The target was a SET domain-containing protein from Pontiella, or possibly one domain of it.

Target sequence: MPNMHKLEVRDSRIHGKGVYAIEPIDKGAKIGTYHGHRTEEDDTYVLWVTDEDGVEYGVNGYTNLKFLNHSCEPNAEFDGEELHALRAIDPGDEITFHYGNLFVEWLESEK

Starting design, a 69-residue minibinder: QKKYFYLNLPDDERVERFLNSPKVREALEIIREAGYEVQFKFPGSMSEPELFMQQRKILRKAGKILKSR

Folding the sequences together gives this model.
Amino acid sequence: MPNMHKLEVRDSRIHGKGVYAIEPIDKGAKIGTYHGHRTEEDDTYVLWVTDEDGVEYGVNGYTNLKFLNHSCEPNAEFDGEELHALRAIDPGDEITFHYGNLFVEWLESEK
Amino acid sequence: QKKYFYLNLPDDERVERFLNSPKVREALEIIREAGYEVQFKFPGSMSEPELFMQQRKILRKAGKILKSR
Repeated sequence: MPNMHKLEVRDSRIHGKGVYAIEPIDKGAKIGTYHGHRTEEDDTYVLWVTDEDGVEYGVNGYTNLKFLNHSCEPNAEFDGEELHALRAIDPGDEITFHYGNLFVEWLESEK
Repeated sequence: QKKYFYLNLPDDERVERFLNSPKVREALEIIREAGYEVQFKFPGSMSEPELFMQQRKILRKAGKILKSR
């Protein structure tokens, strides 16, 4: 299934590649779905999802959303496999989400 | 049929710190004891998020093995 909004992957100021909006996205709008193969094995692009029954599964992503970067003050958030805007996103803004507390702890443990 | 567990590691000084971490060492022992041959690849420079994901991969695999006992 294609994403709901037009997005672009390009070089990021944060790290590597990043996902950018190329049209306005309203607060609360569904930006897209993290499409991938369901898996029980971790890897670099696996998004871990907890379903309504509390069961965790992985989605090994293969679309542009796999390039989403982390921010401690993100403008987007996953609800299951669906990415939603936390606030209005302008064309040219990088779309980010929060990778989780373990990643923040990893960053804080830098020497 | 052989069981392989693949890791991407940075081609820089961080690799020794990563592999010498007690929790990484302990997790890799669990993986090897379960019959996996651990294979290291060095794809060049790795970002901090990419290296974090390798640690997450190791820890999740070891945890899964332990829960299956």

The site on the target had two sides. One was largely hydrophobic, with helical residues L102, F103 and W106, and with H15, Y99 and E110 nearby. The other was acidic, with a loop running from E40 to T44 and strand residues V46, W48 and E56. The binder met both mainly through its third helix.

All the structures and outcomes we will go through were computed rather than measured, so real binding may differ. Each variant was compared with the template, meaning the leading design at that point. Replacements always refer to the binder.

## Variant 1: L51→K

We begin with L51→K, which was predicted to be strongly deleterious. In the third helix, L51 had rested against the target's W106. With lysine there, the binder could no longer be placed reliably. A charged side chain was probably a poor substitute for leucine against that broad indole ring.

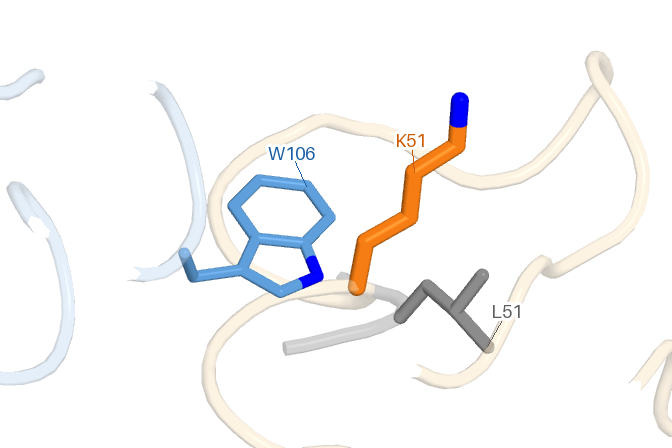
L51→K beside target W106, with the old side chain in gray, the new one in orange and the target in blue. Each close-up shows one of several predicted models, with close polar atoms joined by dashes; the text goes by what most predictions agree on, which may be fewer bonds.

## Variant 2: M53→F

With M53→F, computed binding went up. Methionine had lain against target T44 and Y99, and phenylalanine kept both partners, although binder R60 lost its salt bridge to target D42. The contacts alone did not explain the gain, but a rigid ring may have fitted beside the tyrosine better than a flexible chain. This variant became the template.

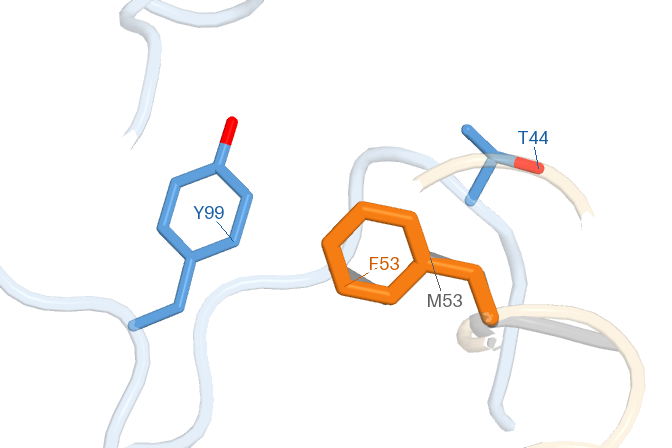
M53→F with target T44 and Y99.

## Variant 3: R56→H

R56→H was far inferior by the score. Consider how much this arginine had done: it lay along target D42, formed a salt bridge with it, and hydrogen-bonded to the backbone of D43 and V46. Histidine, shorter and mostly uncharged, presumably could not do all three jobs, and the variant had no dependable binding position.

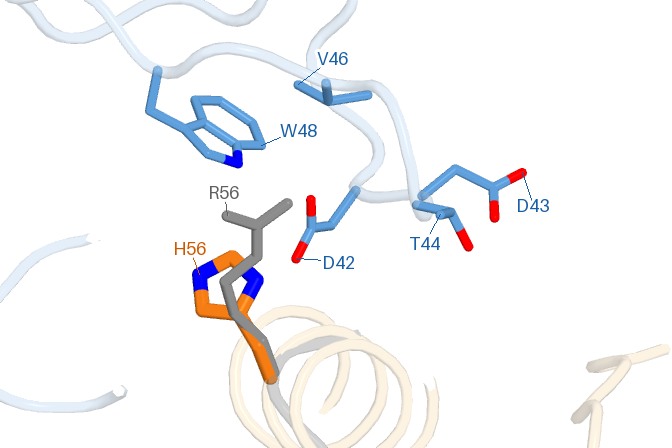
R56→H, overlaid on the template's pose, with target D42, D43, T44, V46 and W48.

## Variant 4: E48→R, R56→I, K57→E

Combining E48→R, R56→I and K57→E sent computed binding sharply down. In the template, E48 hydrogen-bonded to target W106, R56 gripped the acidic loop, and the backbone of K57 bonded to target D42. The variant's placement was uncertain. Removing two positive charges beside that loop was a plausible cause, but this variant could not separate the three replacements.

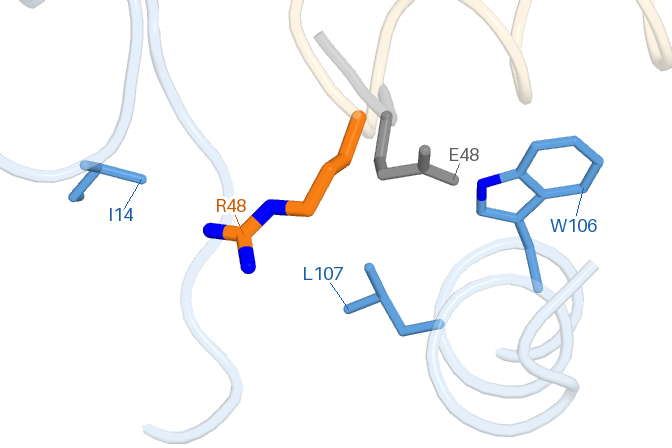
E48→R, superimposed on the template's pose, with target I14, W106 and L107.

## Variant 5: F53→R

F53→R was predicted to be highly deleterious. Yet arginine still touched target T44 and Y99, as phenylalanine had, and it added hydrogen bonds to the T44 backbone and to Y99. So extra hydrogen bonds did not guarantee a better design. Perhaps they failed to repay the cost of partly burying a charge where methionine and phenylalanine had both been accepted.

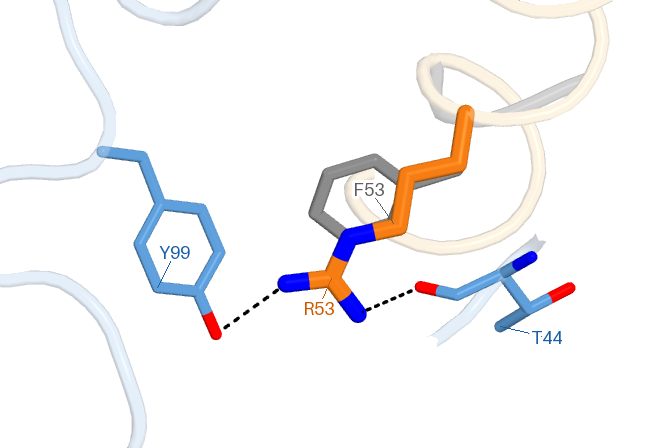
F53→R with target T44 and Y99.

## Variant 6: F52→D

Computed binding fell steeply with F52→D. The binder's F52 had nestled among target L102, F103 and W106, in the middle of the hydrophobic side. With aspartate, no trustworthy arrangement of the complex emerged. A short, charged side chain likely left that space unfilled and gave up water without finding a polar partner.

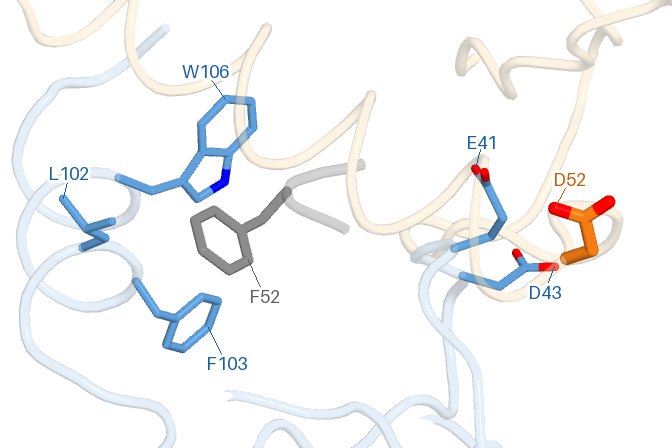
F52→D, placed on the template's pose, with target L102, F103, W106, E41 and D43.

## Variant 7: F52→S, K61→R, K64→R

Next came F52→S, K61→R and K64→R, together much inferior by the score. F52 had filled the hydrophobic patch, while both lysines, farther along the helix, formed salt bridges with target E41. The binder now sat differently, and none of the new residues held a lasting contact. Since arginine preserved the charges, the lost ring was the likelier cause, though it was not isolated.

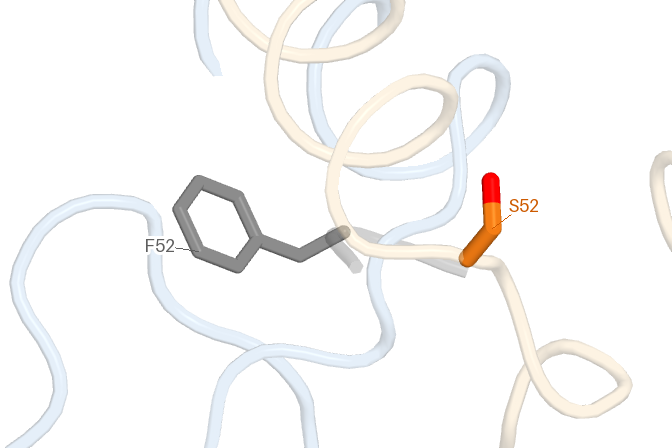
F52→S, with the old binder overlaid on the new pose and no target residue near enough to draw.

## Variant 8: F52→L, K57→R, R60→Y

The set F52→L, K57→R and R60→Y brought a large drop in computed binding, and the binder's position became doubtful. Both sides of the site were involved. F52 had occupied the hydrophobic patch, K57 had bonded through its backbone to target D42, and R60 had touched target D42 and W48 while pairing with target E56. We could not assign the loss to any one replacement.

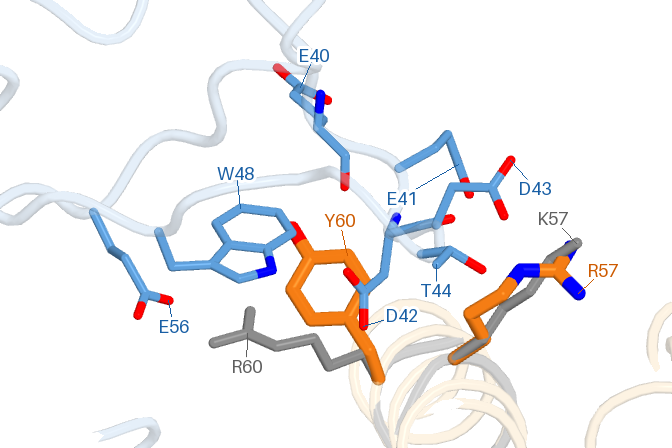
R60→Y and K57→R, laid over the template's pose, with target E40 to T44, W48 and E56.

## Variant 9: E48→R, F52→E, K64→Q

E48→R, F52→E and K64→Q were jointly predicted to be very deleterious. They altered the residues that had hydrogen-bonded to target W106, filled the hydrophobic patch and paired with target E41, respectively. No convincing docking remained. Glutamate at position 52 may have suffered as aspartate had, but the other two replacements could also have contributed.

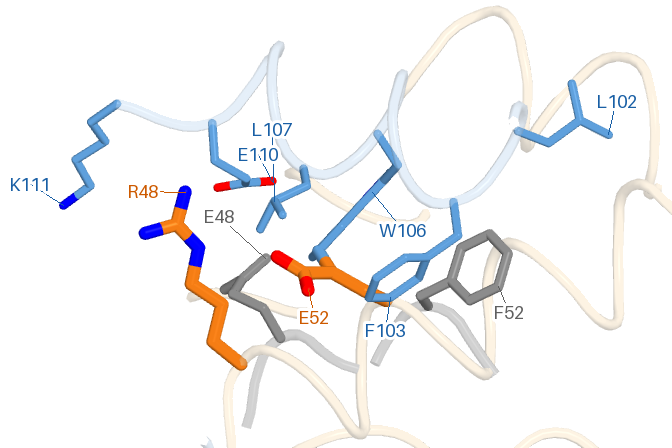
F52→E and E48→R with target L102, F103, W106, L107, E110 and K111.

## Variant 10: R56→I, R60→K, K64→L

With R56→I, R60→K and K64→L, the design was greatly inferior by the score. The original residues had formed salt bridges with target D42, E56 and E41, in that order. Two charges were now gone, the third sat on a shorter side chain, and the binder had no well-defined placement. Collectively, the replacements probably left it poorly matched to the acidic surface.

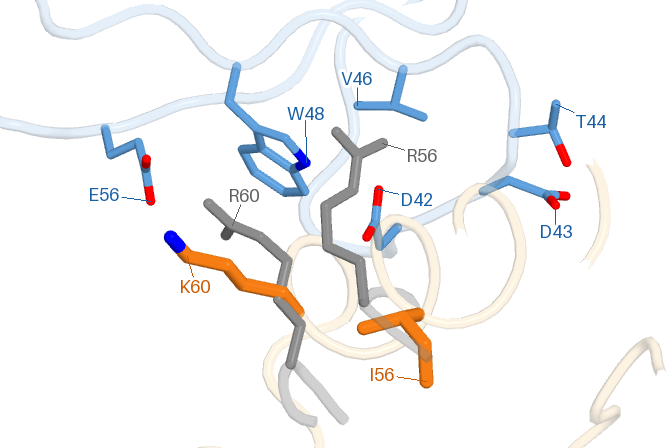
R56→I and R60→K, overlaid on the template's pose, with target D42, D43, T44, V46, W48 and E56.

## Variant 11: R60→Y

On its own, R60→Y lowered computed binding drastically. Arginine had lain against target D42 and W48 and reached target E56 with its charged tip. Tyrosine might have suited the tryptophan, but it could not form the salt bridge, and the complex was no longer predicted with confidence. This replacement could thus have been enough to account for variant 8.

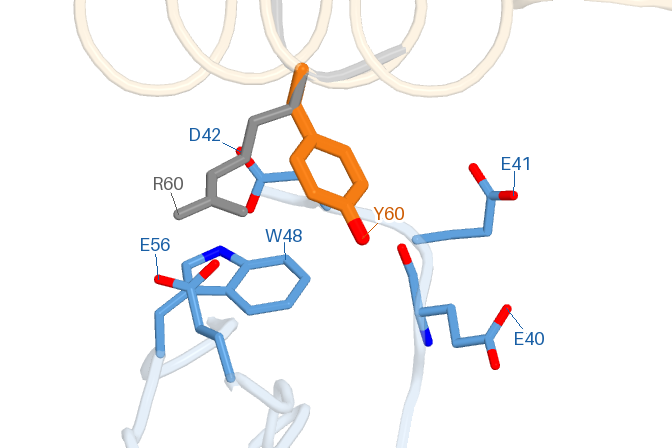
R60→Y, superimposed on the template's pose, with target E40, E41, D42, W48 and E56.

## Variant 12: F52→Y

F52→Y added just one hydroxyl group and was predicted to be severely deleterious. Tyrosine still touched target L102, F103 and W106. Around it, however, binder F18 in the first helix lost contact with W106, and binder E48 exchanged its hydrogen bonds to W106 for simple packing. The hydroxyl may have disturbed a close fit, although these changes did not fully explain so large a loss.

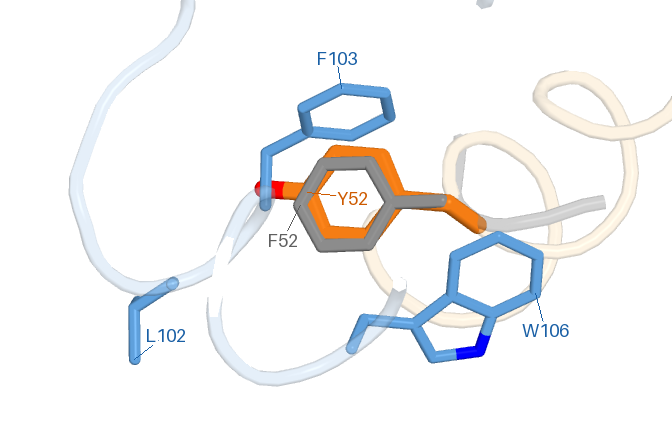
F52→Y with target L102, F103 and W106.

## Variant 13: K57→E

Computed binding went far down with K57→E, and the binder lacked a reliable position. In the template, K57 had hydrogen-bonded to target D42 through its backbone, which glutamate could in principle also do. That suggested a problem of charge, with a new carboxylate repelled by the target's acidic loop. The same replacement may have contributed to the loss in variant 4.

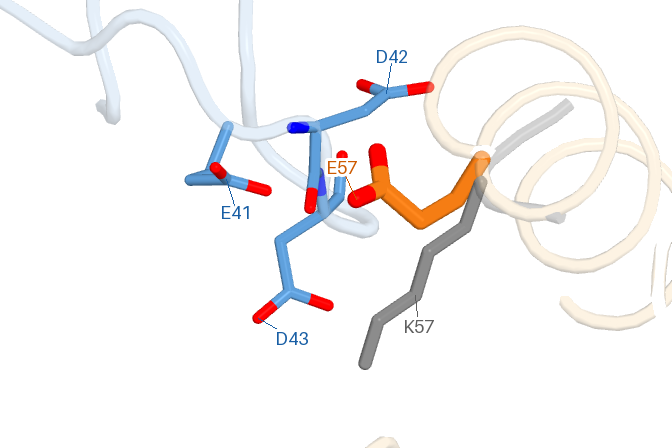
K57→E, placed on the template's pose, with target E41, D42 and D43.

## Variant 14: L51→F, F53→Y, Q54→F

The trio L51→F, F53→Y and Q54→F proved far inferior by the score. L51 had leaned on target W106, F53 had lain against target T44 and Y99, and Q54 had only grazed T44. With three larger aromatic residues, the docking became uncertain. Crowding was one possible reason, but the individual effects remained unknown.

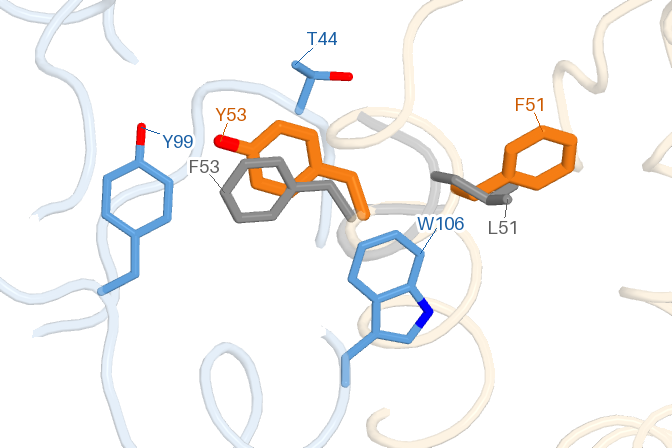
F53→Y and L51→F with target T44, Y99 and W106.

## Variant 15: F52→R

F52→R was predicted to be deleterious, though less so than the earlier replacements here. Where phenylalanine had touched target L102, F103 and W106, arginine lay against Y99 and F103, and the binder shifted. Binder R14 gained contacts with target H15 and W106, and binder R17 with W106. Meanwhile, binder S47 stopped packing against H15, and binder E48 lost its hydrogen bonds to W106. Arginine's long chain and those new contacts may have partly compensated for the missing ring.

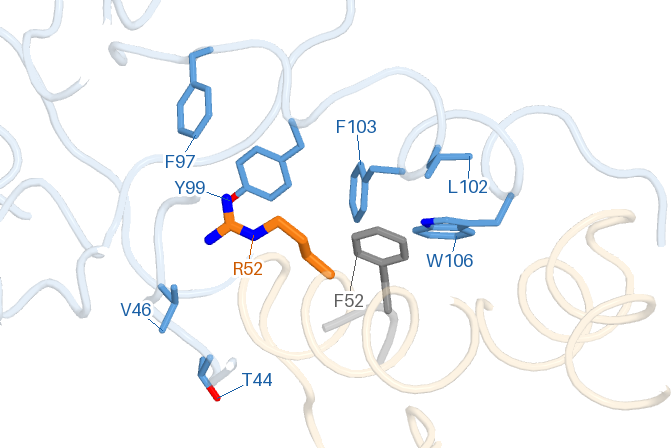
F52→R with target T44, V46, F97, Y99, L102, F103 and W106.

## Variant 16: E26→D, E50→D, Q55→Y

E26→D, E50→D and Q55→Y together were superior by the score. Positions 26 and 50, in the second and third helices, had no persistent contact with the target before or after. Glutamine 55 had touched target W106, and tyrosine reached both W106 and L102. That wider coverage of the hydrophobic side plausibly explained the gain, though Q55→Y was never tested alone.

Notice that binder E48 lost its hydrogen bonds to W106 here too, so they were apparently dispensable. All three replacements joined F53 in the new template.

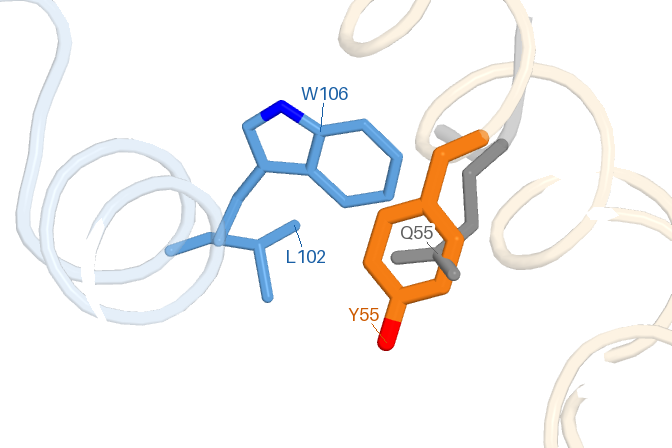
Q55→Y with target L102 and W106.

## Variant 17: E48→L, P49→V, K64→L

The combination of E48→L, P49→V and K64→L was predicted to be about neutral. E48 had sat near the like charge of target E110, whereas leucine packed against E110 and W106. Valine kept proline's contacts with target H15 and F103, and L64 gave up the salt bridge to target E41. Gains and losses may have cancelled, or each may have been small. The template stayed unchanged.

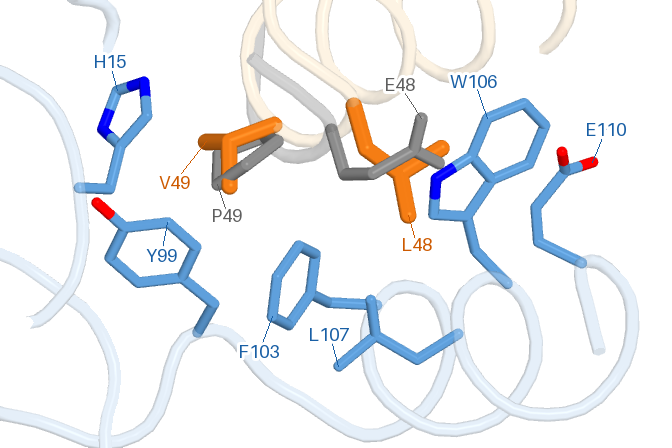
P49→V and E48→L with target H15, Y99, F103, W106, L107 and E110.

## Variant 18: F52→V

F52→V caused a major fall in computed binding and left the binder's placement unresolved. Valine was hydrophobic, but probably too short to span target L102, F103 and W106 as phenylalanine had. Its branched shape also tends to suit helices poorly. Hydrophobicity alone did not seem to be enough at this position.

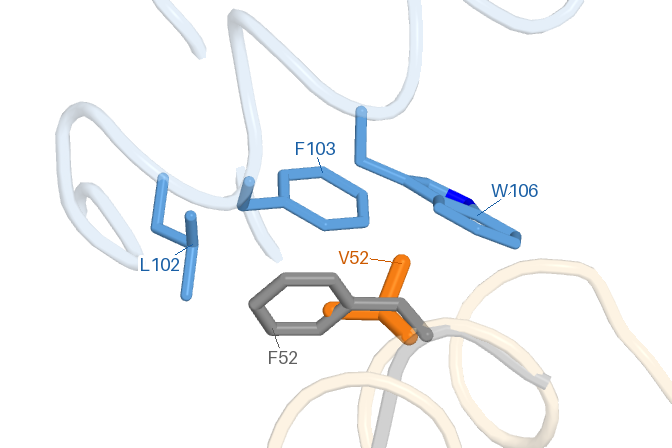
F52→V, laid over the template's pose, with target L102, F103 and W106.

## What the target asked of a binder

The best design overall was variant 16, which carried E26→D, E50→D, M53→F and Q55→Y. It was superior to the starting design by the score, and its interface was predicted with confidence.

Final sequence: QKKYFYLNLPDDERVERFLNSPKVRDALEIIREAGYEVQFKFPGSMSEPDLFFQYRKILRKAGKILKSR

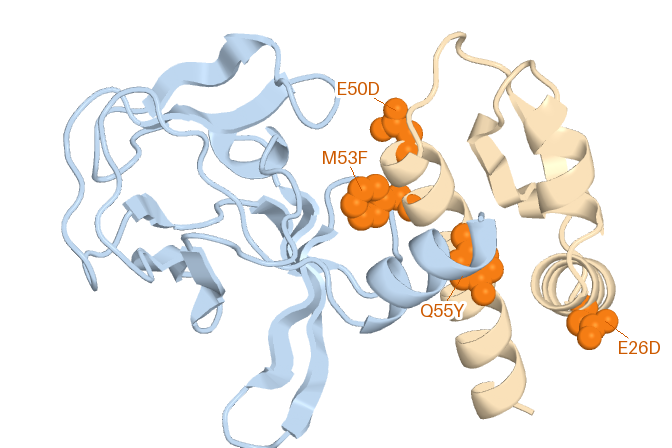
The final complex, with the target in pale blue, the binder in pale orange and the side chains that differed from the start as orange spheres.

On the hydrophobic side, the predictions favored phenylalanine at binder position 52, against target L102, F103 and W106. No substitute matched it, even tyrosine. Around it they favored leucine at 51, phenylalanine at 53 against target T44 and Y99, and probably tyrosine at 55. The first helix added F18 against target W106 and a salt bridge from R17 to target E110, though neither position was varied.

On the acidic side, they favored arginine at binder position 56, for target D42 and the neighboring backbone, and arginine at 60, for target W48 and E56, with lysine retained at 57. Binder K61 and K64 paired with target E41, but positions 64, 48 and 49 tolerated change, at least in combination.

The predictions argued against putting charges at binder positions 51 to 53, shrinking the ring at 52 or adding a hydroxyl to it, and removing or reversing positive charge at 56, 57 and 60. What they favored was one helix offering closely fitted hydrophobic side chains to the target's aromatic patch and long, basic ones to its acidic loop.